Engineer: The target is a halobacterial response regulator protein with a CheY-like receiver domain. The site is mostly helical and mixes hydrophobic side chains with threonines and charged groups, so a binder must cover nonpolar surface without stranding polar partners.

The target sequence is: MATSSIDEPRVLIVDDEEPIADLYQHHLSDSYDVRKGYGGEEALEKVDETVDVVLLDRRMPDLSGDEVLTRIRAKDFDCRVVMVTAVNPEADIVEMPFDDYLNKPVEKDTLLDAVAHQLTVRSTARRFRN

The starting nanobody is: EVQLVESGGGLVQPGGSLRLSCAASGFTISDYIMAWFRQAPGKEREGVSGIIVSDGNTYYADSVKGRFTISSDNAKNTVYLQMNSLRPEDTAVYYCARFDKDDYRNPDDDDYGYWGKGTLVTVSS

Analyst: Every structure and effect here comes from a model's assessment of the interface, not from measurement. Numbering is sequential along each chain, and substitutions are always in the nanobody.

Engineer: What does Phe99 to Glu in CDR3 do?

Analyst: Predicted affinity falls sharply. Phe99 lies against target Arg127, whereas the mutant cannot be placed reliably. An opposite charge apparently cannot replace the ring here.

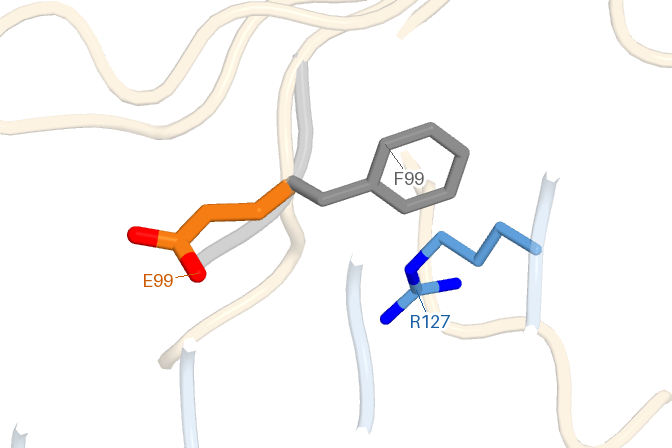
Phe99 to Glu on the earlier pose near target Arg127, with the old side chain gray, the new orange and the target blue. Dashes in these pictures mark polar contacts in a single prediction; the text follows the consensus of the predictions, so the two can differ.

Engineer: And Asp55 to Ser and Asn57 to Ile in CDR2, with Asp109 to Glu in CDR3?

Analyst: They are predicted to be very damaging. Asp55 hydrogen-bonds to target His117, Asn57 grazes target His117 and Val121, and Asp109 has no consistent partner. No dependable complex emerges, and the three effects cannot be separated.

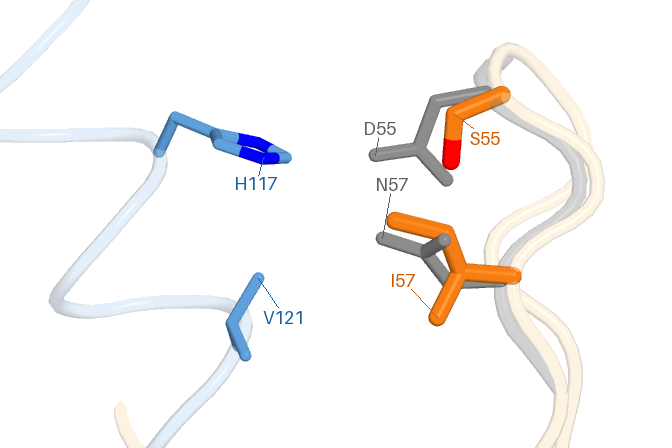
Asn57 to Ile and Asp55 to Ser on the earlier pose, near target His117 and Val121.

Engineer: What about Ile33 to Phe in CDR1?

Analyst: That mutant is far less likely to bind, by the model. Ile33 rests on target Thr120, but with Phe the docking becomes uncertain. The ring may be too bulky.

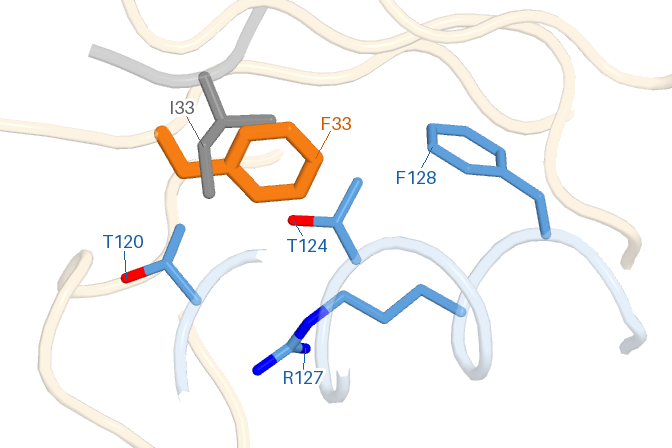
Ile33 to Phe, with target Thr120, Thr124, Arg127 and Phe128.

Engineer: How does Asn106 to Leu in CDR3 fare?

Analyst: Predicted affinity rises, and this mutant replaces the starting design as the current lead. Neither side chain touches the target consistently, so the contacts do not explain the gain.

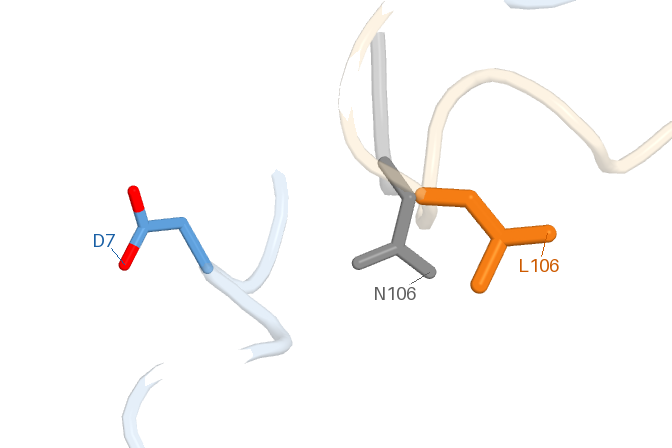
Asn106 to Leu, with target Asp7.

Engineer: What follows from Ile33 to Val?

Analyst: It is predicted to weaken binding relative to the current lead. Ile33 sits against target Thr120, while Val, one carbon smaller, only brushes it and Thr124. Looser packing is a plausible cost.

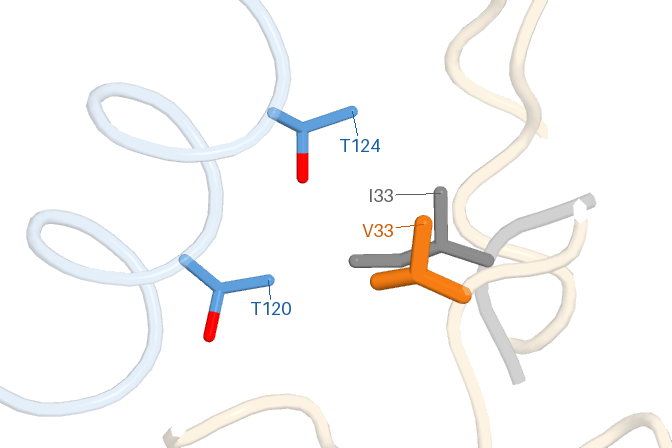
Ile33 to Val, with target Thr120 and Thr124.

Engineer: And Asp55 to Tyr, with Arg105 to Tyr and Leu106 to Gln in CDR3?

Analyst: The combination is predicted to be strongly deleterious. Position 55 trades its hydrogen bond to target His117 for packing, and position 105 loses a hydrogen bond to the target's Ser31 backbone. Position 106 still lacks a stable partner. No single substitution can be blamed.

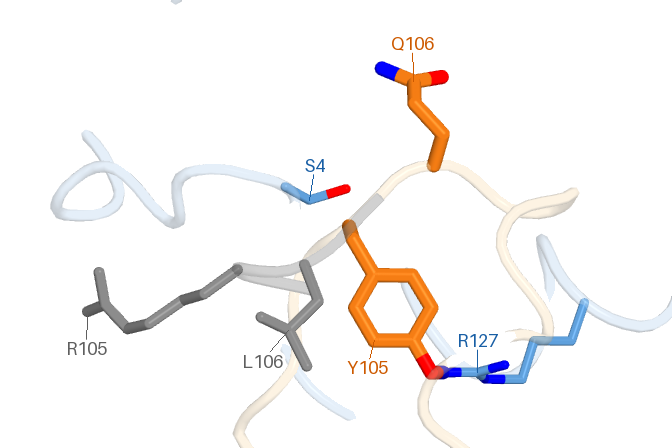
Arg105 to Tyr and Leu106 to Gln near target Ser4 and Arg127, with the old binder on the new pose.

Engineer: What about Asp55 to Tyr and Tyr59 to Phe in CDR2, with Pro107 to Ser in CDR3?

Analyst: Together they are predicted to strengthen binding, and all three join Leu106 in the current lead. Tyr55 lies against target Asp113 and His117 and hydrogen-bonds to Asp113, while binder Asn57 takes over the bond to His117. Phe59 keeps target Thr124, Ala125 and Phe128 and adds Val121. Ser107 skims target Ser5, and binder Lys101 loses its packing against target Thr120. Broader coverage of the helix may explain the gain.

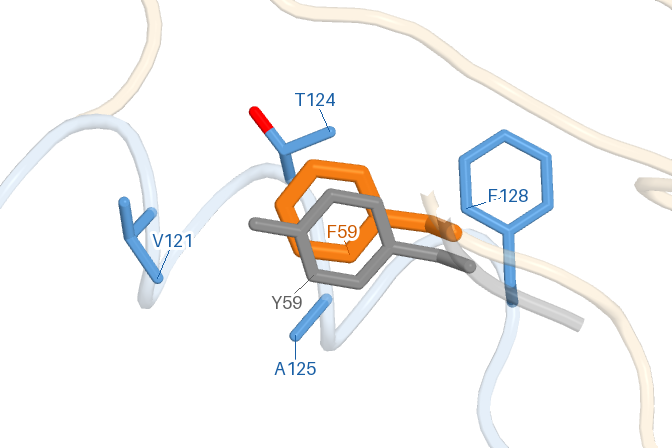
Tyr59 to Phe, with target Val121, Thr124, Ala125 and Phe128.

Engineer: What does Tyr55 to Pro do?

Analyst: It is predicted to be about neutral, and the current lead keeps Tyr55. Pro retains packing against target His117 but loses Asp113. Binder Lys101 regains packing with target Thr120, while binder Ile52 loses target Thr124. The Asp113 bond therefore seems dispensable.

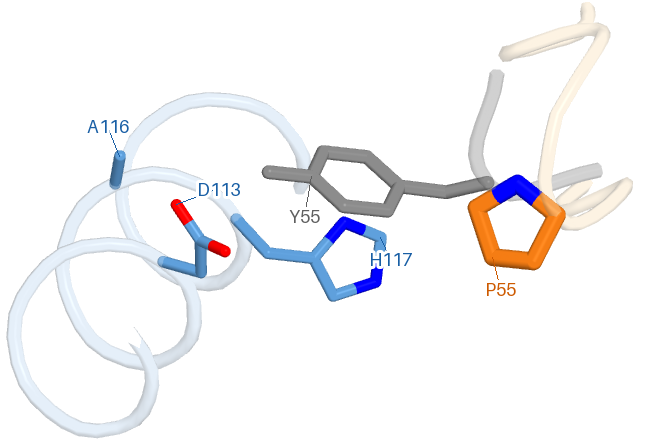
Tyr55 to Pro, with target Asp113, Ala116 and His117.

Engineer: And Tyr104 to Met in CDR3?

Analyst: Predicted affinity falls. Tyr104 covers target Pro9, Leu119 and Thr120, whereas Met moves to Thr124 and Arg127. Despite new contacts along the loop, binder Lys101 loses its backbone hydrogen bond to target Thr120, and binder Asp103 its salt bridge with target Arg127. The ring may hold CDR3 in position.

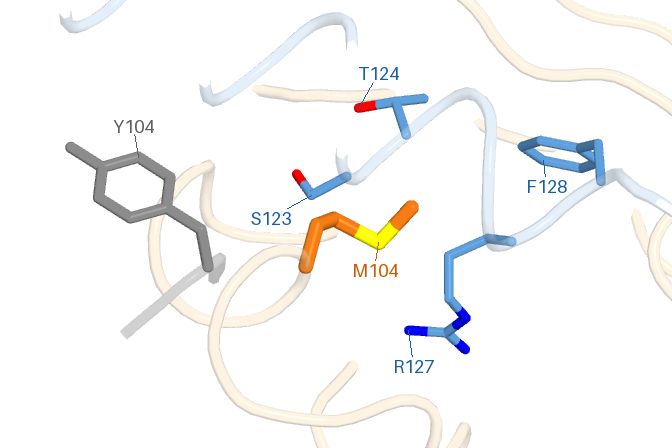
Tyr104 to Met near target Thr124 and Arg127, with the old binder on the new pose.

Engineer: How about Tyr55 to Phe and Asn57 to Thr, with Tyr112 to Asp in CDR3?

Analyst: This mutant is less likely to bind, by the model. Phe55 loses target Asp113, and Thr57 keeps the bond to target His117 but loses Val121. Binder Asp112 and Asp110 form salt bridges with target Arg127 in place of binder Asp103. Those extra charge pairs apparently do not offset the losses.

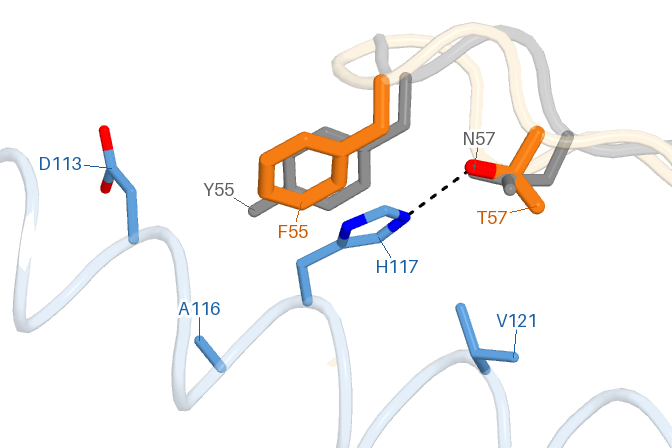
Tyr55 to Phe and Asn57 to Thr, with target Asp113, His117 and Val121.

Engineer: What of Tyr55 to Ser, with Lys101 to Glu and Asp103 to Ala in CDR3?

Analyst: They are predicted to weaken binding greatly. The original residues engage target Asp113, His117, Thr120, Ser123 and Arg127, and the mutant has no reliable placement. Removing a ring and a salt bridge while reversing a charge may be too much at once.

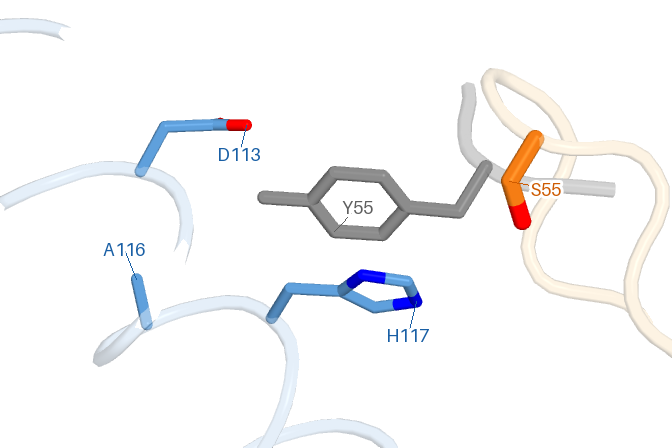
Tyr55 to Ser on the earlier pose, near target Asp113, Ala116 and His117.

Engineer: And Phe99 to Trp, Asp103 to Gly and Tyr104 to Asn?

Analyst: Predicted affinity falls steeply. The substitutions alter two partners of target Arg127 and remove the ring covering target Pro9 and Leu119. The resulting complex is too uncertain to show which matters most.

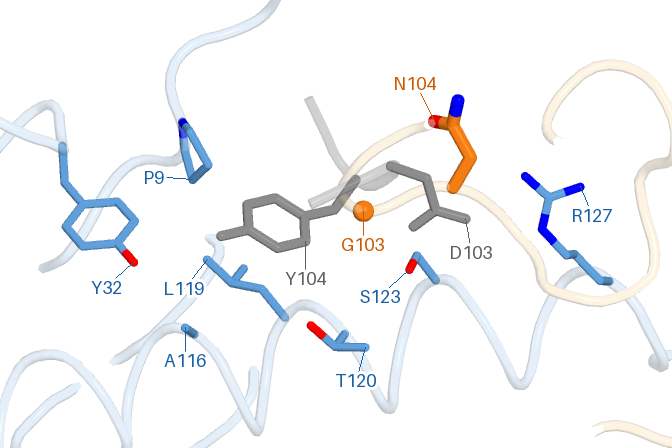
Tyr104 to Asn and Asp103 to Gly on the earlier pose, near target Pro9, Leu119 and Arg127.

Engineer: What about Ile52 to Leu in CDR2, with Asp103 to His and Tyr104 to Glu?

Analyst: These are predicted to be severely damaging, leaving no trustworthy binding mode. In the current lead, Ile52 fits against target Thr120, Val121 and Thr124. Leu branches differently, His removes the acid facing target Arg127, and Glu brings charge to a nonpolar patch. Any of these could contribute.

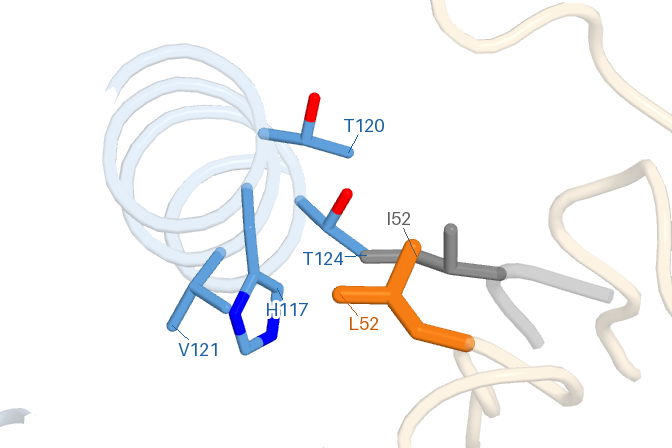
Ile52 to Leu, with target His117, Thr120, Val121 and Thr124.

Engineer: How do Ile52 to Ser, Phe59 to Leu and Tyr104 to Trp fare?

Analyst: By the model, the mutant is much less likely to bind, and its position is unresolved. All three original side chains supply packing, together spanning target Pro9 and the helix from Leu119 to Phe128. Shrinking two and enlarging the third probably spoils the fit.

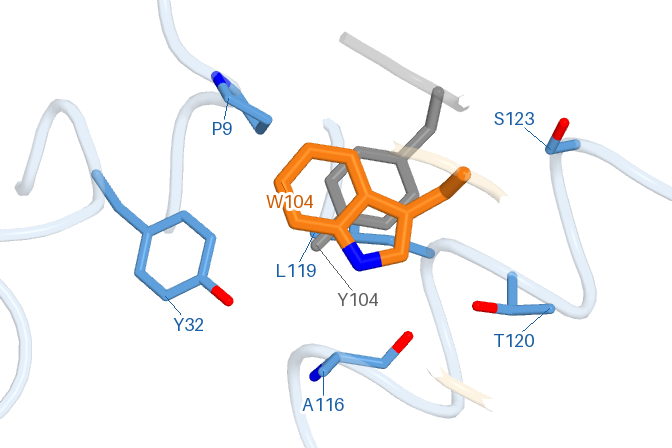
Tyr104 to Trp, with target Pro9, Tyr32, Leu119 and Thr120.

Engineer: And Ile33 to Tyr, Asn57 to His and Ser107 to His?

Analyst: They are predicted to be highly deleterious, with no convincing docking. Rings replace smaller side chains beside target Thr120, His117 and Ser5, respectively. Crowding at position 33 would match the Phe mutant, though it is not isolated here.

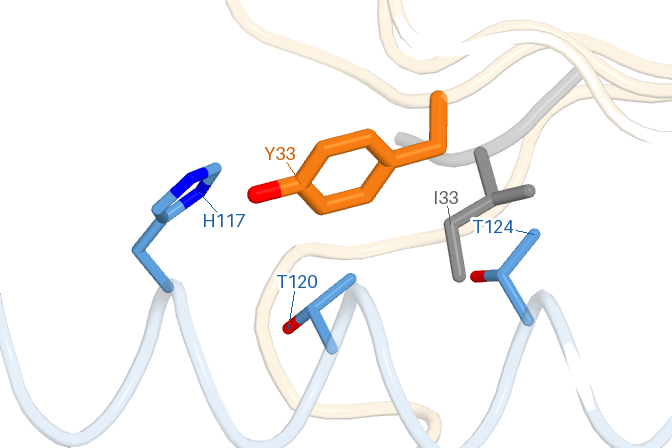
Ile33 to Tyr, with target His117, Thr120 and Thr124.

Engineer: What about Ile33 to Val, Arg105 to Tyr and Tyr112 to Ser?

Analyst: The set is predicted to be beneficial and enters the current lead. Position 105 exchanges its hydrogen bond to the target's Ser31 backbone for one to target Asp52. Val33 only grazes target Thr120 and Thr124, as Ser112 does target Arg127. Binder Leu106 now lies against target Arg126 and Arg127, and packing against target Thr120 passes from binder Tyr104 to Lys101. Val33 alone is unfavorable and Tyr105 appears in an earlier losing mutant, so the gain seems to depend on context.

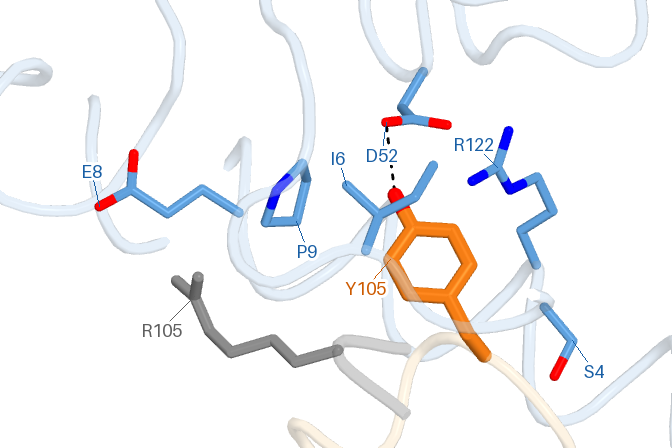
Arg105 to Tyr near target Glu8, Pro9 and Asp52, with the old binder on the new pose.

Engineer: And Tyr55 to Asp, Lys101 to Leu and Asp103 to Ser?

Analyst: Predicted affinity falls. Asp55 hydrogen-bonds to target His117 but lacks the ring's packing. Leu101 keeps only the backbone bond to target Thr120, and Ser103 reduces the salt bridge with target Arg127 to a hydrogen bond. Binder Leu106 also loses both target arginines. These losses may add up.

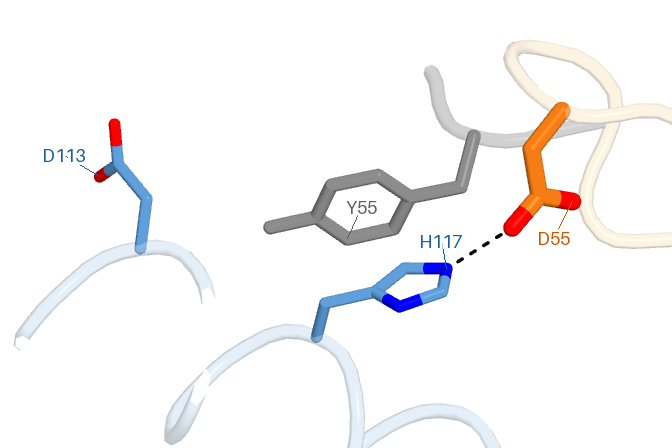
Tyr55 to Asp, with target Asp113 and His117.

Engineer: Which design is best overall?

Analyst: The current lead, whose predicted affinity is far above the start and whose interface is modelled with confidence. It carries Ile33 to Val, Asp55 to Tyr, Tyr59 to Phe, Arg105 to Tyr, Asn106 to Leu, Pro107 to Ser and Tyr112 to Ser.

Its sequence is: EVQLVESGGGLVQPGGSLRLSCAASGFTISDYVMAWFRQAPGKEREGVSGIIVSYGNTFYADSVKGRFTISSDNAKNTVYLQMNSLRPEDTAVYYCARFDKDDYYLSDDDDSGYWGKGTLVTVSS

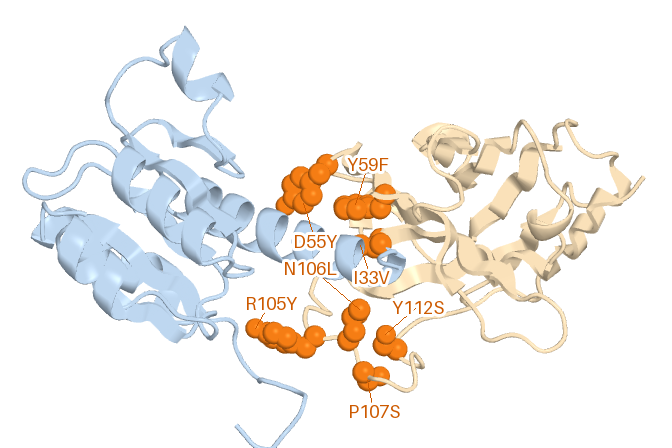
The final complex, with the target pale blue, the binder pale orange and side chains that differ from the start as orange spheres.

Engineer: What does this target want from a binder?

Analyst: The predictions favor hydrophobic coverage of the target helix from His117 to Phe128, edged with polar bonds. In CDR2, that means branched Ile52, aromatic Phe59, a ring at 55, either Tyr or Pro, against target His117, and a small hydrogen-bonding residue at 57.

In CDR3, single substitutions support Phe99 against target Arg127 and Tyr104 over target Pro9 and Leu119. Evidence from combined substitutions favors acidic Asp103 facing target Arg127 and Tyr105 reaching target Asp52, alongside Lys101's backbone bond to target Thr120. Nonpolar Leu106 is favored too, ending up against the target's arginines.

The predictions argue against aromatic bulk at binder position 33, an acid at 99, replacing Tyr104, and giving up fitted packing for extra charge pairs.